A helical surface that mixes exposed leucine, methionine and phenylalanine with charged and amide side chains poses an awkward chemical problem: a binder has to cover the greasy parts without stranding the polar groups beside them. Here that surface belonged to a DUF2508 domain-containing protein from Thermosediminibacter, and the binder was an antibody Fv. All structures and binding outcomes below were predicted computationally, and none was measured.

Target sequence: MKKGFNGGSAELERILLEEIEKAKQEMQLAEKAFQWVQNDPEEVDAALSRMEAALARYNFLIRQAKAMRITIDKITMYSQLLQ

Starting Fv: VH: QVQLQESGPGLVAPSQSLSITCTVSGFSLTEYNVNWVRQPPGKGLEWLGMIYDGGSTKYNSALKSRLSISKDNSKSQVFLKMNSLHTDDTARYYCARSSMFAMDYWGQGTTVTVSS VL: DIVLTQSPASLSASVGETVTITCRASGNIKKFLAWYQQKQGKSPQLLVYYASYLEDGVPSRFSGSGSGTQYSLKINSLQPDDFGSYYCQHTYGGSTFGGGTKLEIK

Folding the sequences together gives this model.
């Protein structure tokens, strides 16, 4: 991203790891929302839309992390540290 | 570092009960579901049931009357109990962690043979 | 319970070929379908979840698709390491597995 700017690269990595964690938490919330509404067709459709958006965002962020050469192990480790 | 490991009796007589323990590490039973799946020799996978992160359970309807799944969150253990065993219950029994989408981590399985 | 009908039951193919395995559900499972590979003597391994999302570490020559009642797993450019059994599974209101597909590489 930023040419000749190592501090910027480390900052972008930190921001990306935070956004990945937020996306994981949103997927977990979407899963729980779906479990609670599964017998109401309109609420089921809304919960599915929320979950599909969360999955798409998570997968987009993972592709960005791969482009920055951030490993899956580092992502997992960051998530565990926030627990 | 996520791991699941099944521990069971190996050999059990027909009409007796089966008890298998799944010991997990690297994740909390309060955040993930755990499933039980079996595979008879040379055959496919059969879902037995699951216990949700909150403690409620769901079972394969064909086997529900014989199955009980429970857990101890503090010991990181999930338990499968199956009553009234038949020789057809001979299988490799797996536990697997899941979200609502899929089972992403599986134990190695434990073989249970039901024979006189 | 929703029944998954998986086809073919067995398949023989050469290295480099493209193969497709199908899974048909008896009711709408709303893309809650996963695919697993099981090599002989090993535990199943997740390949695809939510019909089309590839599990991390799975080669990109694998892809899943489908919606409603019909789903597919496609393996492009088949490799020797791809032989084994494949299972679909749904997680919509419970769970069941398909009957499996045994893939043999020539």
């Amino acid at each position: 991203m930023k040419k000749g700017f190592n501090g910027g690269s480390a900052e972008l990595e930190r921001i990306l790891l935070e956004e990945i964690e937020k996306a994981k938490q949103e997927m977990q919330l979407a899963e729980k929302a779906f479990q609670w509404v599964q017998n109401d067709p309109e609420e089921v459709d809304a919960a599915l839309s929320r979950m599909e958006a969360a999955l798409a965002r998570y997968n987009f962020l993972i592709r960005q992390a791969k482009a920055m050469r951030i490993t899956i192990d580092k992502i997992t480790m960051y998530s565990q540290l926030l627990q | 570092q996520v791991q699941l490991q099944e521990s069971g009796p190996g050999l059990v007589a027909p009409s007796q009960s089966l008890s298998i323990t799944c010991t997990v590490s690297g994740f909390s039973l309060t955040e993930y579901n755990v499933n039980w799946v079996r595979q008879p020799p040379g055959k496919g996978l059969e879902w037995l049931g699951m216990i949700y992160d909150g403690g409620s359970t769901k079972y394969n309807s064909a086997l529900k009357s014989r199955l009980s799944i429970s857990k101890d969150n503090s010991k990181s253990q999930v338990f499968l109990k199956m009553n009234s065993l038949h020789t057809d219950d001979t299988a490799r029994y797996y536990c697997a962690r899941s979200s609502m989408f899929a089972m992403d981590y599986w134990g190695q399985g434990t073989t249970v043979t039901v024979s006189s | 319970d929703i029944v998954l009908t998986q086809s073919p039951a067995s398949l023989s193919a050469s290295v480099g070929e493209t193969v497709t395995i199908t899974c048909r559900a008896s009711g709408n499972i709303k893309k809650f379908l996963a695919w697993y590979q099981q090599k002989q003597g090993k535990s199943p391994q997740l390949l695809v979840y939510y019909a089309s999302y590839l599990e991390d570490g799975v080669p990109s020559r694998f892809s899943g698709s489908g919606s409603g009642t019909q789903y597919s797993l496609k393996i492009n450019s088949l490799q020797p390491d791809d032989f084994g059994s494949y299972y679909c599974q749904h997680t919509y209101g419970g769970s069941t597995f398909g009957g499996g597909t045994k893939l043999e590489i020539k």

The prefixes H: and L: mark heavy- and light-chain residues, while target residues have no prefix. Numbering runs sequentially along each chain and follows no antibody scheme.

The first candidate combined H:S99→A in CDR-H3 with L:Y53→K in CDR-L2. The serine had only grazed E31, whereas the tyrosine lay against L55 and N59. Predicted binding was greatly reduced, and the Fv could not be placed reliably. Losing the ring over L55 was a plausible cause, though the two mutations could not be separated.

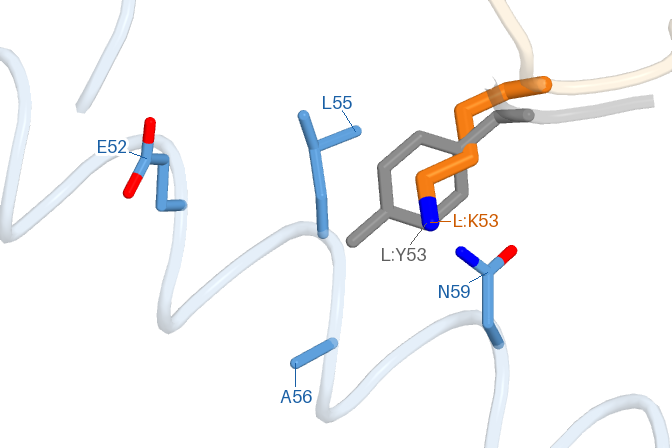
L:Y53→K near E52, L55, A56 and N59, with the old side chain in gray, the new one in orange and target residues in blue. Dashes in these pictures mark polar contacts in a single prediction; the description keeps to bonds found in a majority of the models.

L:Y53→P, made alone, replaced the same ring beside L55 and N59. This candidate was a poorer predicted binder than the starting design and had no well-defined pose. Proline offers less surface and restricts the backbone, and either could have mattered.

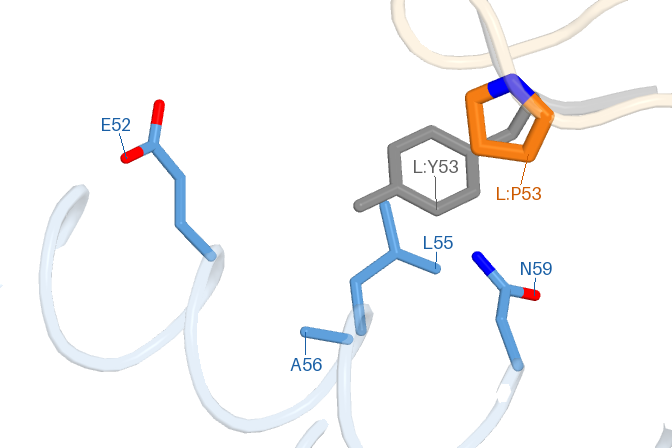
L:Y53→P beside E52, L55, A56 and N59.

In CDR-L3, L:Y92→I exchanged a tyrosine resting on F34 for a branched aliphatic residue. Predicted binding was essentially unchanged, and the starting Fv remained the working design. Isoleucine scarcely reached F34, but a hydrogen bond appeared between L:Y49 and N59, perhaps offsetting the loss.

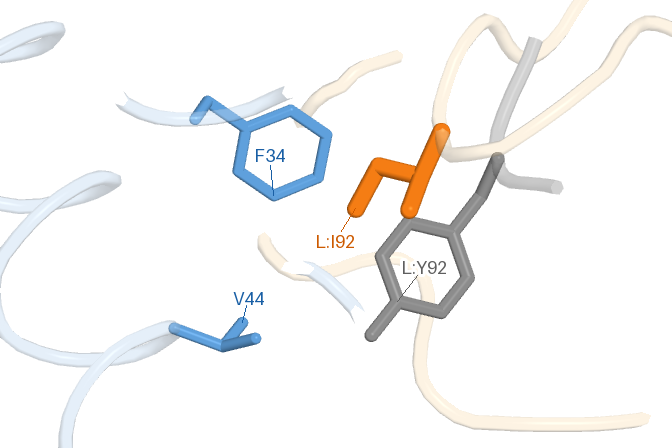
L:Y92→I with F34 and V44.

H:S99→Y and H:M100→V altered adjacent CDR-H3 positions. The serine brushed E31, while the methionine contacted E31, F34 and M51 and made a backbone hydrogen bond to E31. The pair was predicted to weaken binding. No dependable pose emerged, so I could only suspect that the short, branched valine was a poor substitute for methionine's reach.

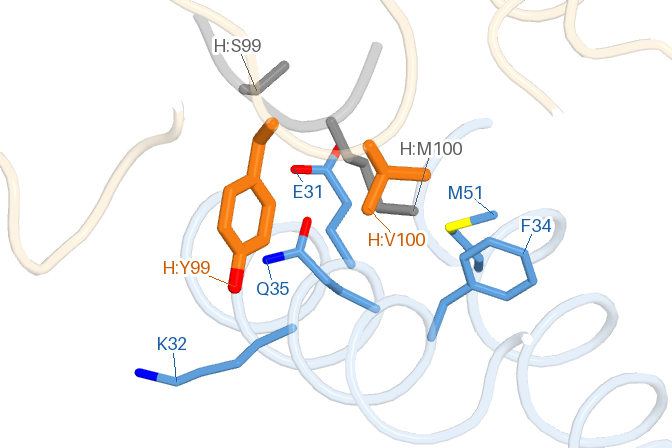
H:S99→Y and H:M100→V among E31, K32, F34, Q35 and M51.

Next, H:Y52→L replaced a CDR-H2 ring lying against Q35, and L:K31→V replaced a CDR-L1 lysine at the fringe of E52. The result was a much poorer predicted binder, with no settled placement. Lost packing on Q35 or lost attraction to E52 might have been responsible.

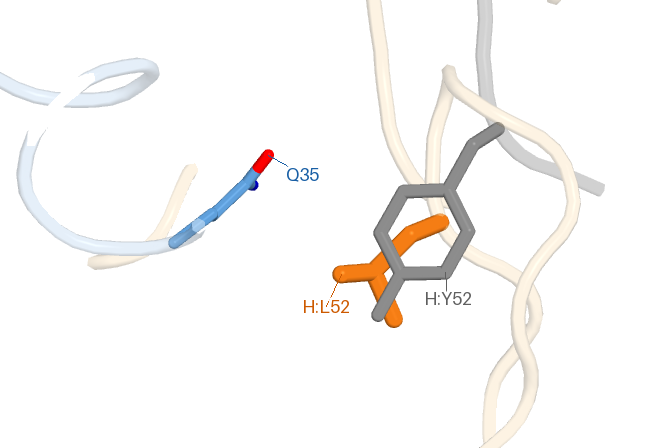
H:Y52→L next to Q35.

H:S99→F, on its own, put a large hydrophobic side chain where serine had hardly met E31. Predicted binding was improved, and this became the working design. The ring reached M27, and CDR-H1 gained hydrogen bonds from the H:E31 backbone to K32, from H:Y32 to Q28 and from H:N33 to Q35. Although H:M100 and H:F101 gave up some packing, filling this position apparently seated the heavy chain better. That also cast suspicion on valine in the earlier pairing with tyrosine, without clearing the tyrosine hydroxyl.

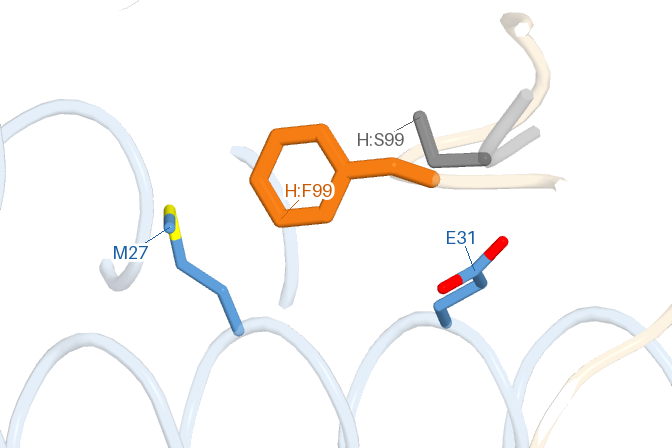
H:S99→F with M27 and E31.

The following candidate carried H:Y32→S, H:D53→Q and H:F99→R. The old residues supplied, respectively, a hydrogen bond to Q28, a salt bridge to K32 and packing against M27. Together the mutations were predicted to be deleterious. Serine made no stable contact, glutamine and arginine only skimmed the target, and neighbouring hydrogen bonds to E31, K32 and Q35 disappeared, suggesting that the heavy chain's polar network had loosened.

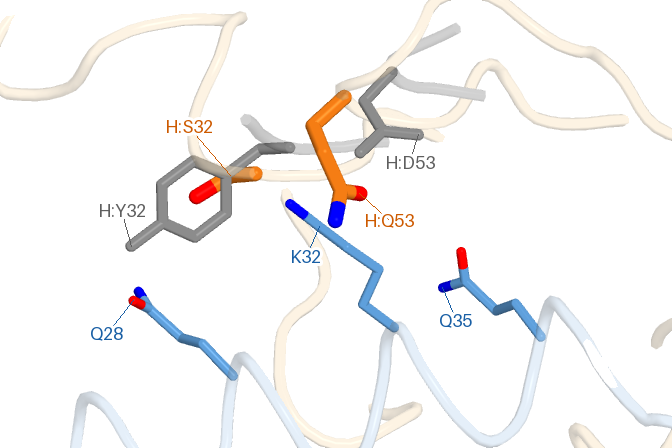
H:D53→Q and H:Y32→S near Q28, K32 and Q35.

In CDR-L2, L:Y50→F was paired with L:S52→K. The tyrosine covered M51, E52 and L55 and hydrogen-bonded to E52, while the serine had no persistent partner. The pair was predicted to be neutral and was not kept. Phenylalanine preserved the packing and added L48, the new lysine stayed unengaged, and L:K30 gained a salt bridge to D45. The hydroxyl thus seemed dispensable in this setting.

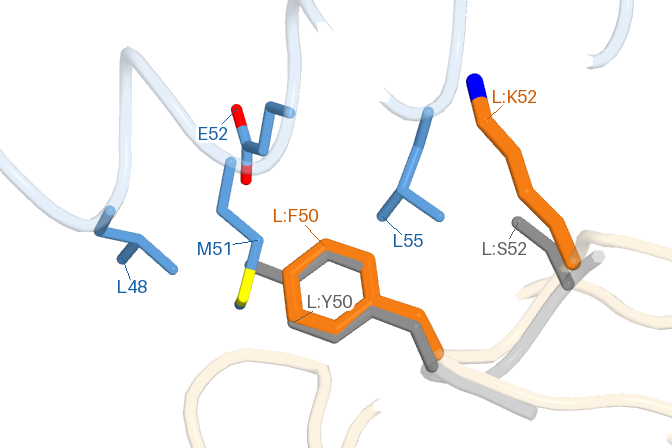
L:Y50→F and L:S52→K with L48, M51, E52 and L55.

L:Y50→F was then combined with H:F101→L, which replaced a CDR-H3 ring touching E31, F34, Q35 and M51. Predicted binding was reduced. Leucine retained the backbone hydrogen bond to E31 and contact with E31 and F34, but neither mutated residue now packed against M51. Withdrawing from that methionine on both sides may have been the cost.

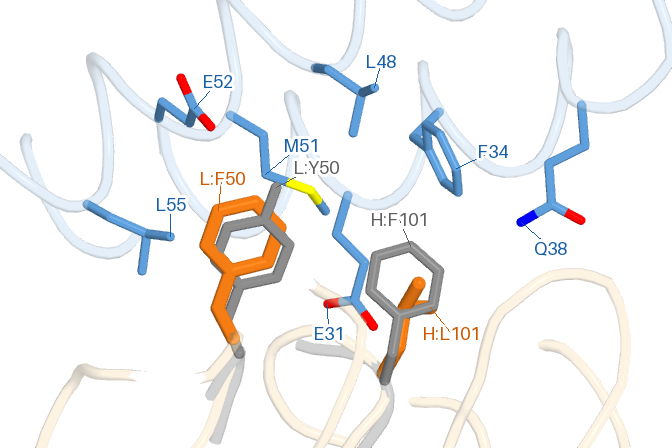
H:F101→L and L:Y50→F around E31, F34, M51, E52 and L55.

H:N33→Y, H:F101→W and L:G93→Y each added bulk. The asparagine had hydrogen-bonded to Q35, the phenylalanine sat among E31, F34, Q35 and M51, and the glycine lay just within reach of Q38. This set was predicted to diminish binding. All the new rings found partners: H:Y33 kept the bond to Q35, H:W101 met E31, F34 and M51, and L:Y93 bonded to the Q38 backbone. The H:E31 backbone lost its bond to K32, but otherwise the contacts did little to explain the result.

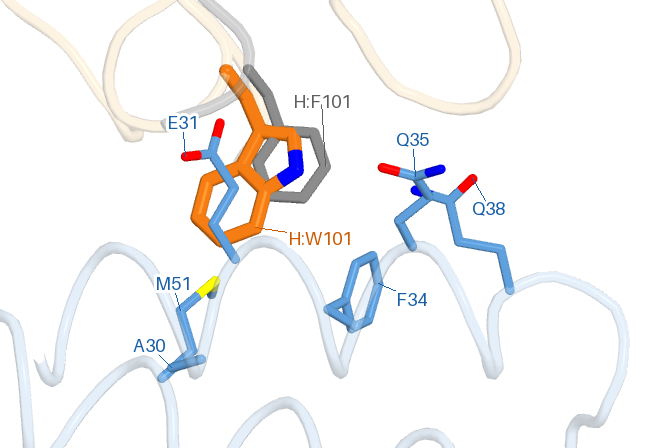
H:F101→W among E31, F34, Q35 and M51.

H:F101→L returned alongside L:F32→L and L:Y53→F. Both old phenylalanines touched F34 and M51, L:F32 also reached L48, and the tyrosine lay over L55 and N59. The combination was predicted to strengthen binding and became the working design. Both leucines kept F34, L:F53 added A56, and L:K30 engaged D45 and L48. Packing on M51 receded here too, so that loss alone could not explain the earlier H:F101→L result. The smaller side chains may have let the light chain settle differently, but no single mutation could be credited.

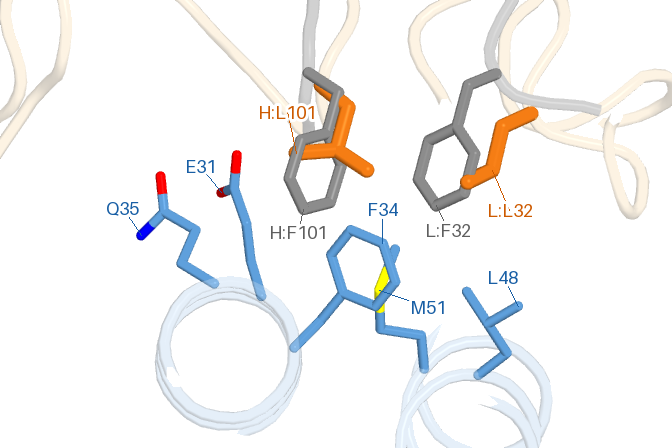
H:F101→L and L:F32→L with E31, F34, Q35, L48 and M51.

H:N33→K and H:L101→I changed the asparagine bonded to Q35 and the leucine against E31 and F34. This candidate was a poorer predicted binder. Lysine formed a salt bridge with E31 in place of the Q35 bond, and isoleucine traded F34 for M51. The new charge pair apparently did not repay what was surrendered.

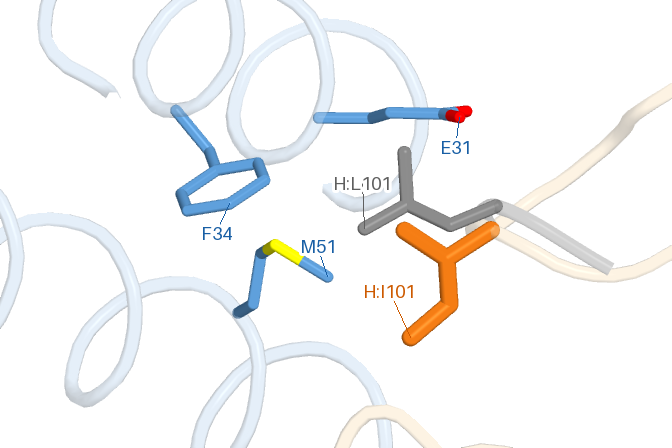
H:L101→I beside E31, F34 and M51.

H:F99→L and the framework mutation L:Y49→L replaced rings resting on M27 and L55, respectively. They were predicted to boost binding, and both entered the working design. L:L49 still touched L55, while H:L99 lay along Q28, E31 and K32. Next door, H:M100 moved its packing from M27, E31 and M51 to F34, Q35 and Q38. A better-fitting CDR-H3 seemed the likely reason, although the framework change may have contributed.

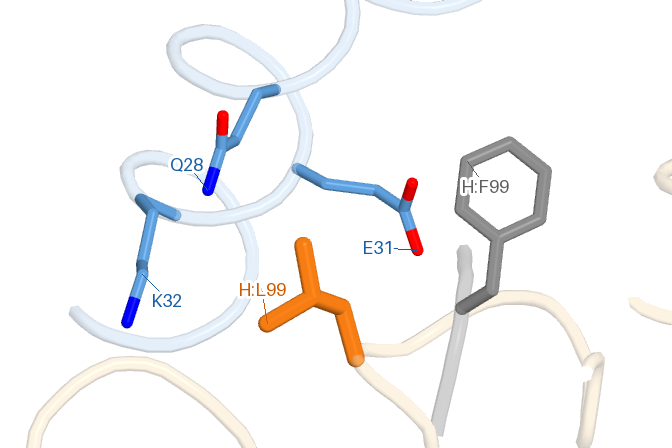
H:F99→L with Q28, E31 and K32, shown with the two designs superposed.

Another candidate brought together H:L101→V, L:Y50→E and L:D56→R. The leucine now contacted E31, M51 and L55, and the tyrosine covered M51, E52 and L55. The aspartate hydrogen-bonded to Y58 and touched I72. Predicted binding fell sharply, leaving no trustworthy pose. A carboxylate beside E52 could have been repulsive, though either of the other mutations might also have hurt.

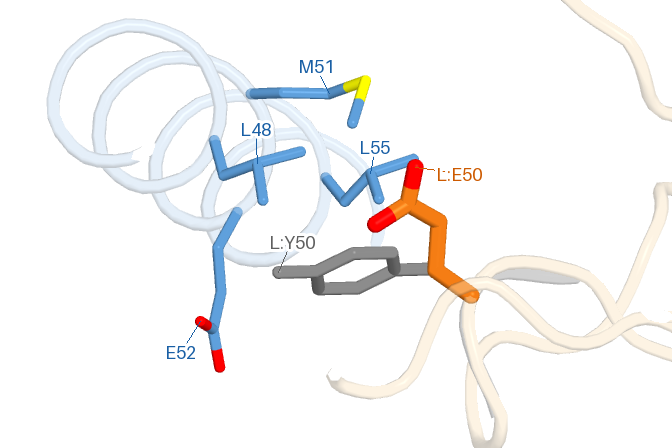
L:Y50→E near L48, M51, E52 and L55, shown with the two designs superposed.

H:Y32→F, H:L101→F and L:L49→H came next. The tyrosine by then only brushed Q28 and K32, while both leucines touched L55, and H:L101 also made a backbone hydrogen bond to E31. The set was predicted to be strongly deleterious. The Fv shifted, bringing CDR-H1 against K24 and placing H:E31 near the like-charged E21. Hydrogen bonds to E31, Q35 and Q38 were lost. Phenylalanine had been accommodated at H:101 earlier, so any misfit probably depended on its changed surroundings.

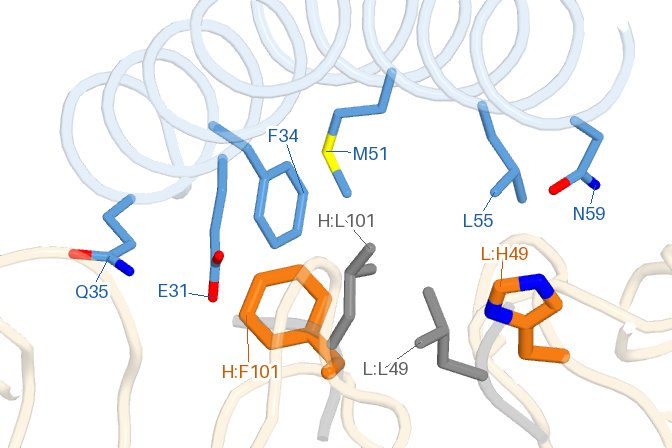
H:L101→F and L:L49→H with E31, F34, M51, L55 and N59.

H:D53→E lengthened an aspartate that paired with K32 and hydrogen-bonded to Q35, while L:Y50→R replaced the ring over M51, E52 and L55. This was a far poorer predicted binder. Glutamate kept the K32 salt bridge and arginine formed one with E52, yet the pose moved and hydrogen bonds to K32, Q35 and Q38 were lost. Matching charges seemingly could not make up for the altered geometry.

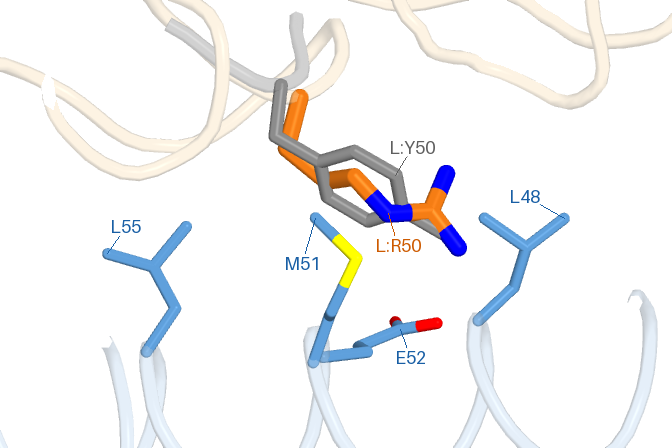
L:Y50→R beside L48, M51, E52 and L55.

The best design overall therefore carried H:S99→L, H:F101→L, L:F32→L, L:Y49→L and L:Y53→F. It was a far better predicted binder than the starting Fv, and its interface was modelled with confidence.

Final Fv: VH: QVQLQESGPGLVAPSQSLSITCTVSGFSLTEYNVNWVRQPPGKGLEWLGMIYDGGSTKYNSALKSRLSISKDNSKSQVFLKMNSLHTDDTARYYCARSLMLAMDYWGQGTTVTVSS VL: DIVLTQSPASLSASVGETVTITCRASGNIKKLLAWYQQKQGKSPQLLVLYASFLEDGVPSRFSGSGSGTQYSLKINSLQPDDFGSYYCQHTYGGSTFGGGTKLEIK

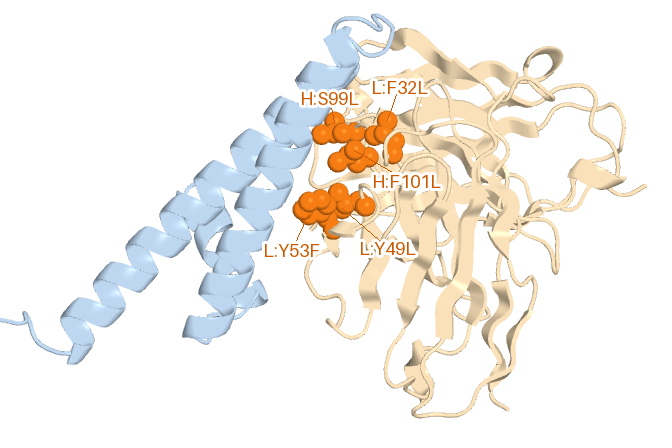
The whole final complex, with the target in pale blue, the binder in pale orange and side chains that differ from the start as orange spheres.

Taken together, the predictions favored a hydrophobic CDR-H3 of moderate bulk. Leucine, methionine and leucine at H:99 to H:101 covered the surface around E31, F34 and M51, with backbone hydrogen bonds to E31. On the light chain they favored leucines at L:32, against F34 and L48, and at L:49, against L55, together with aromatic rings at L:50 and L:53 whose hydroxyls appeared optional. Most of these preferences emerged in combinations, and only phenylalanine in place of serine at H:99 was isolated as a predicted gain.

Around that core, the favored design kept closely fitted polar partners: H:N33 for Q35, H:Y52 for Q35 and Q38, H:D53 for K32, L:K30 and L:K31 for D45 and E52, and L:D56 for Y58. The predictions disfavored proline at L:53, as well as candidates that put charge at L:50 or L:53, shortened H:M100 or added several large rings at once. They also ran against candidates that gained a salt bridge while giving up the hydrogen bonds around Q35.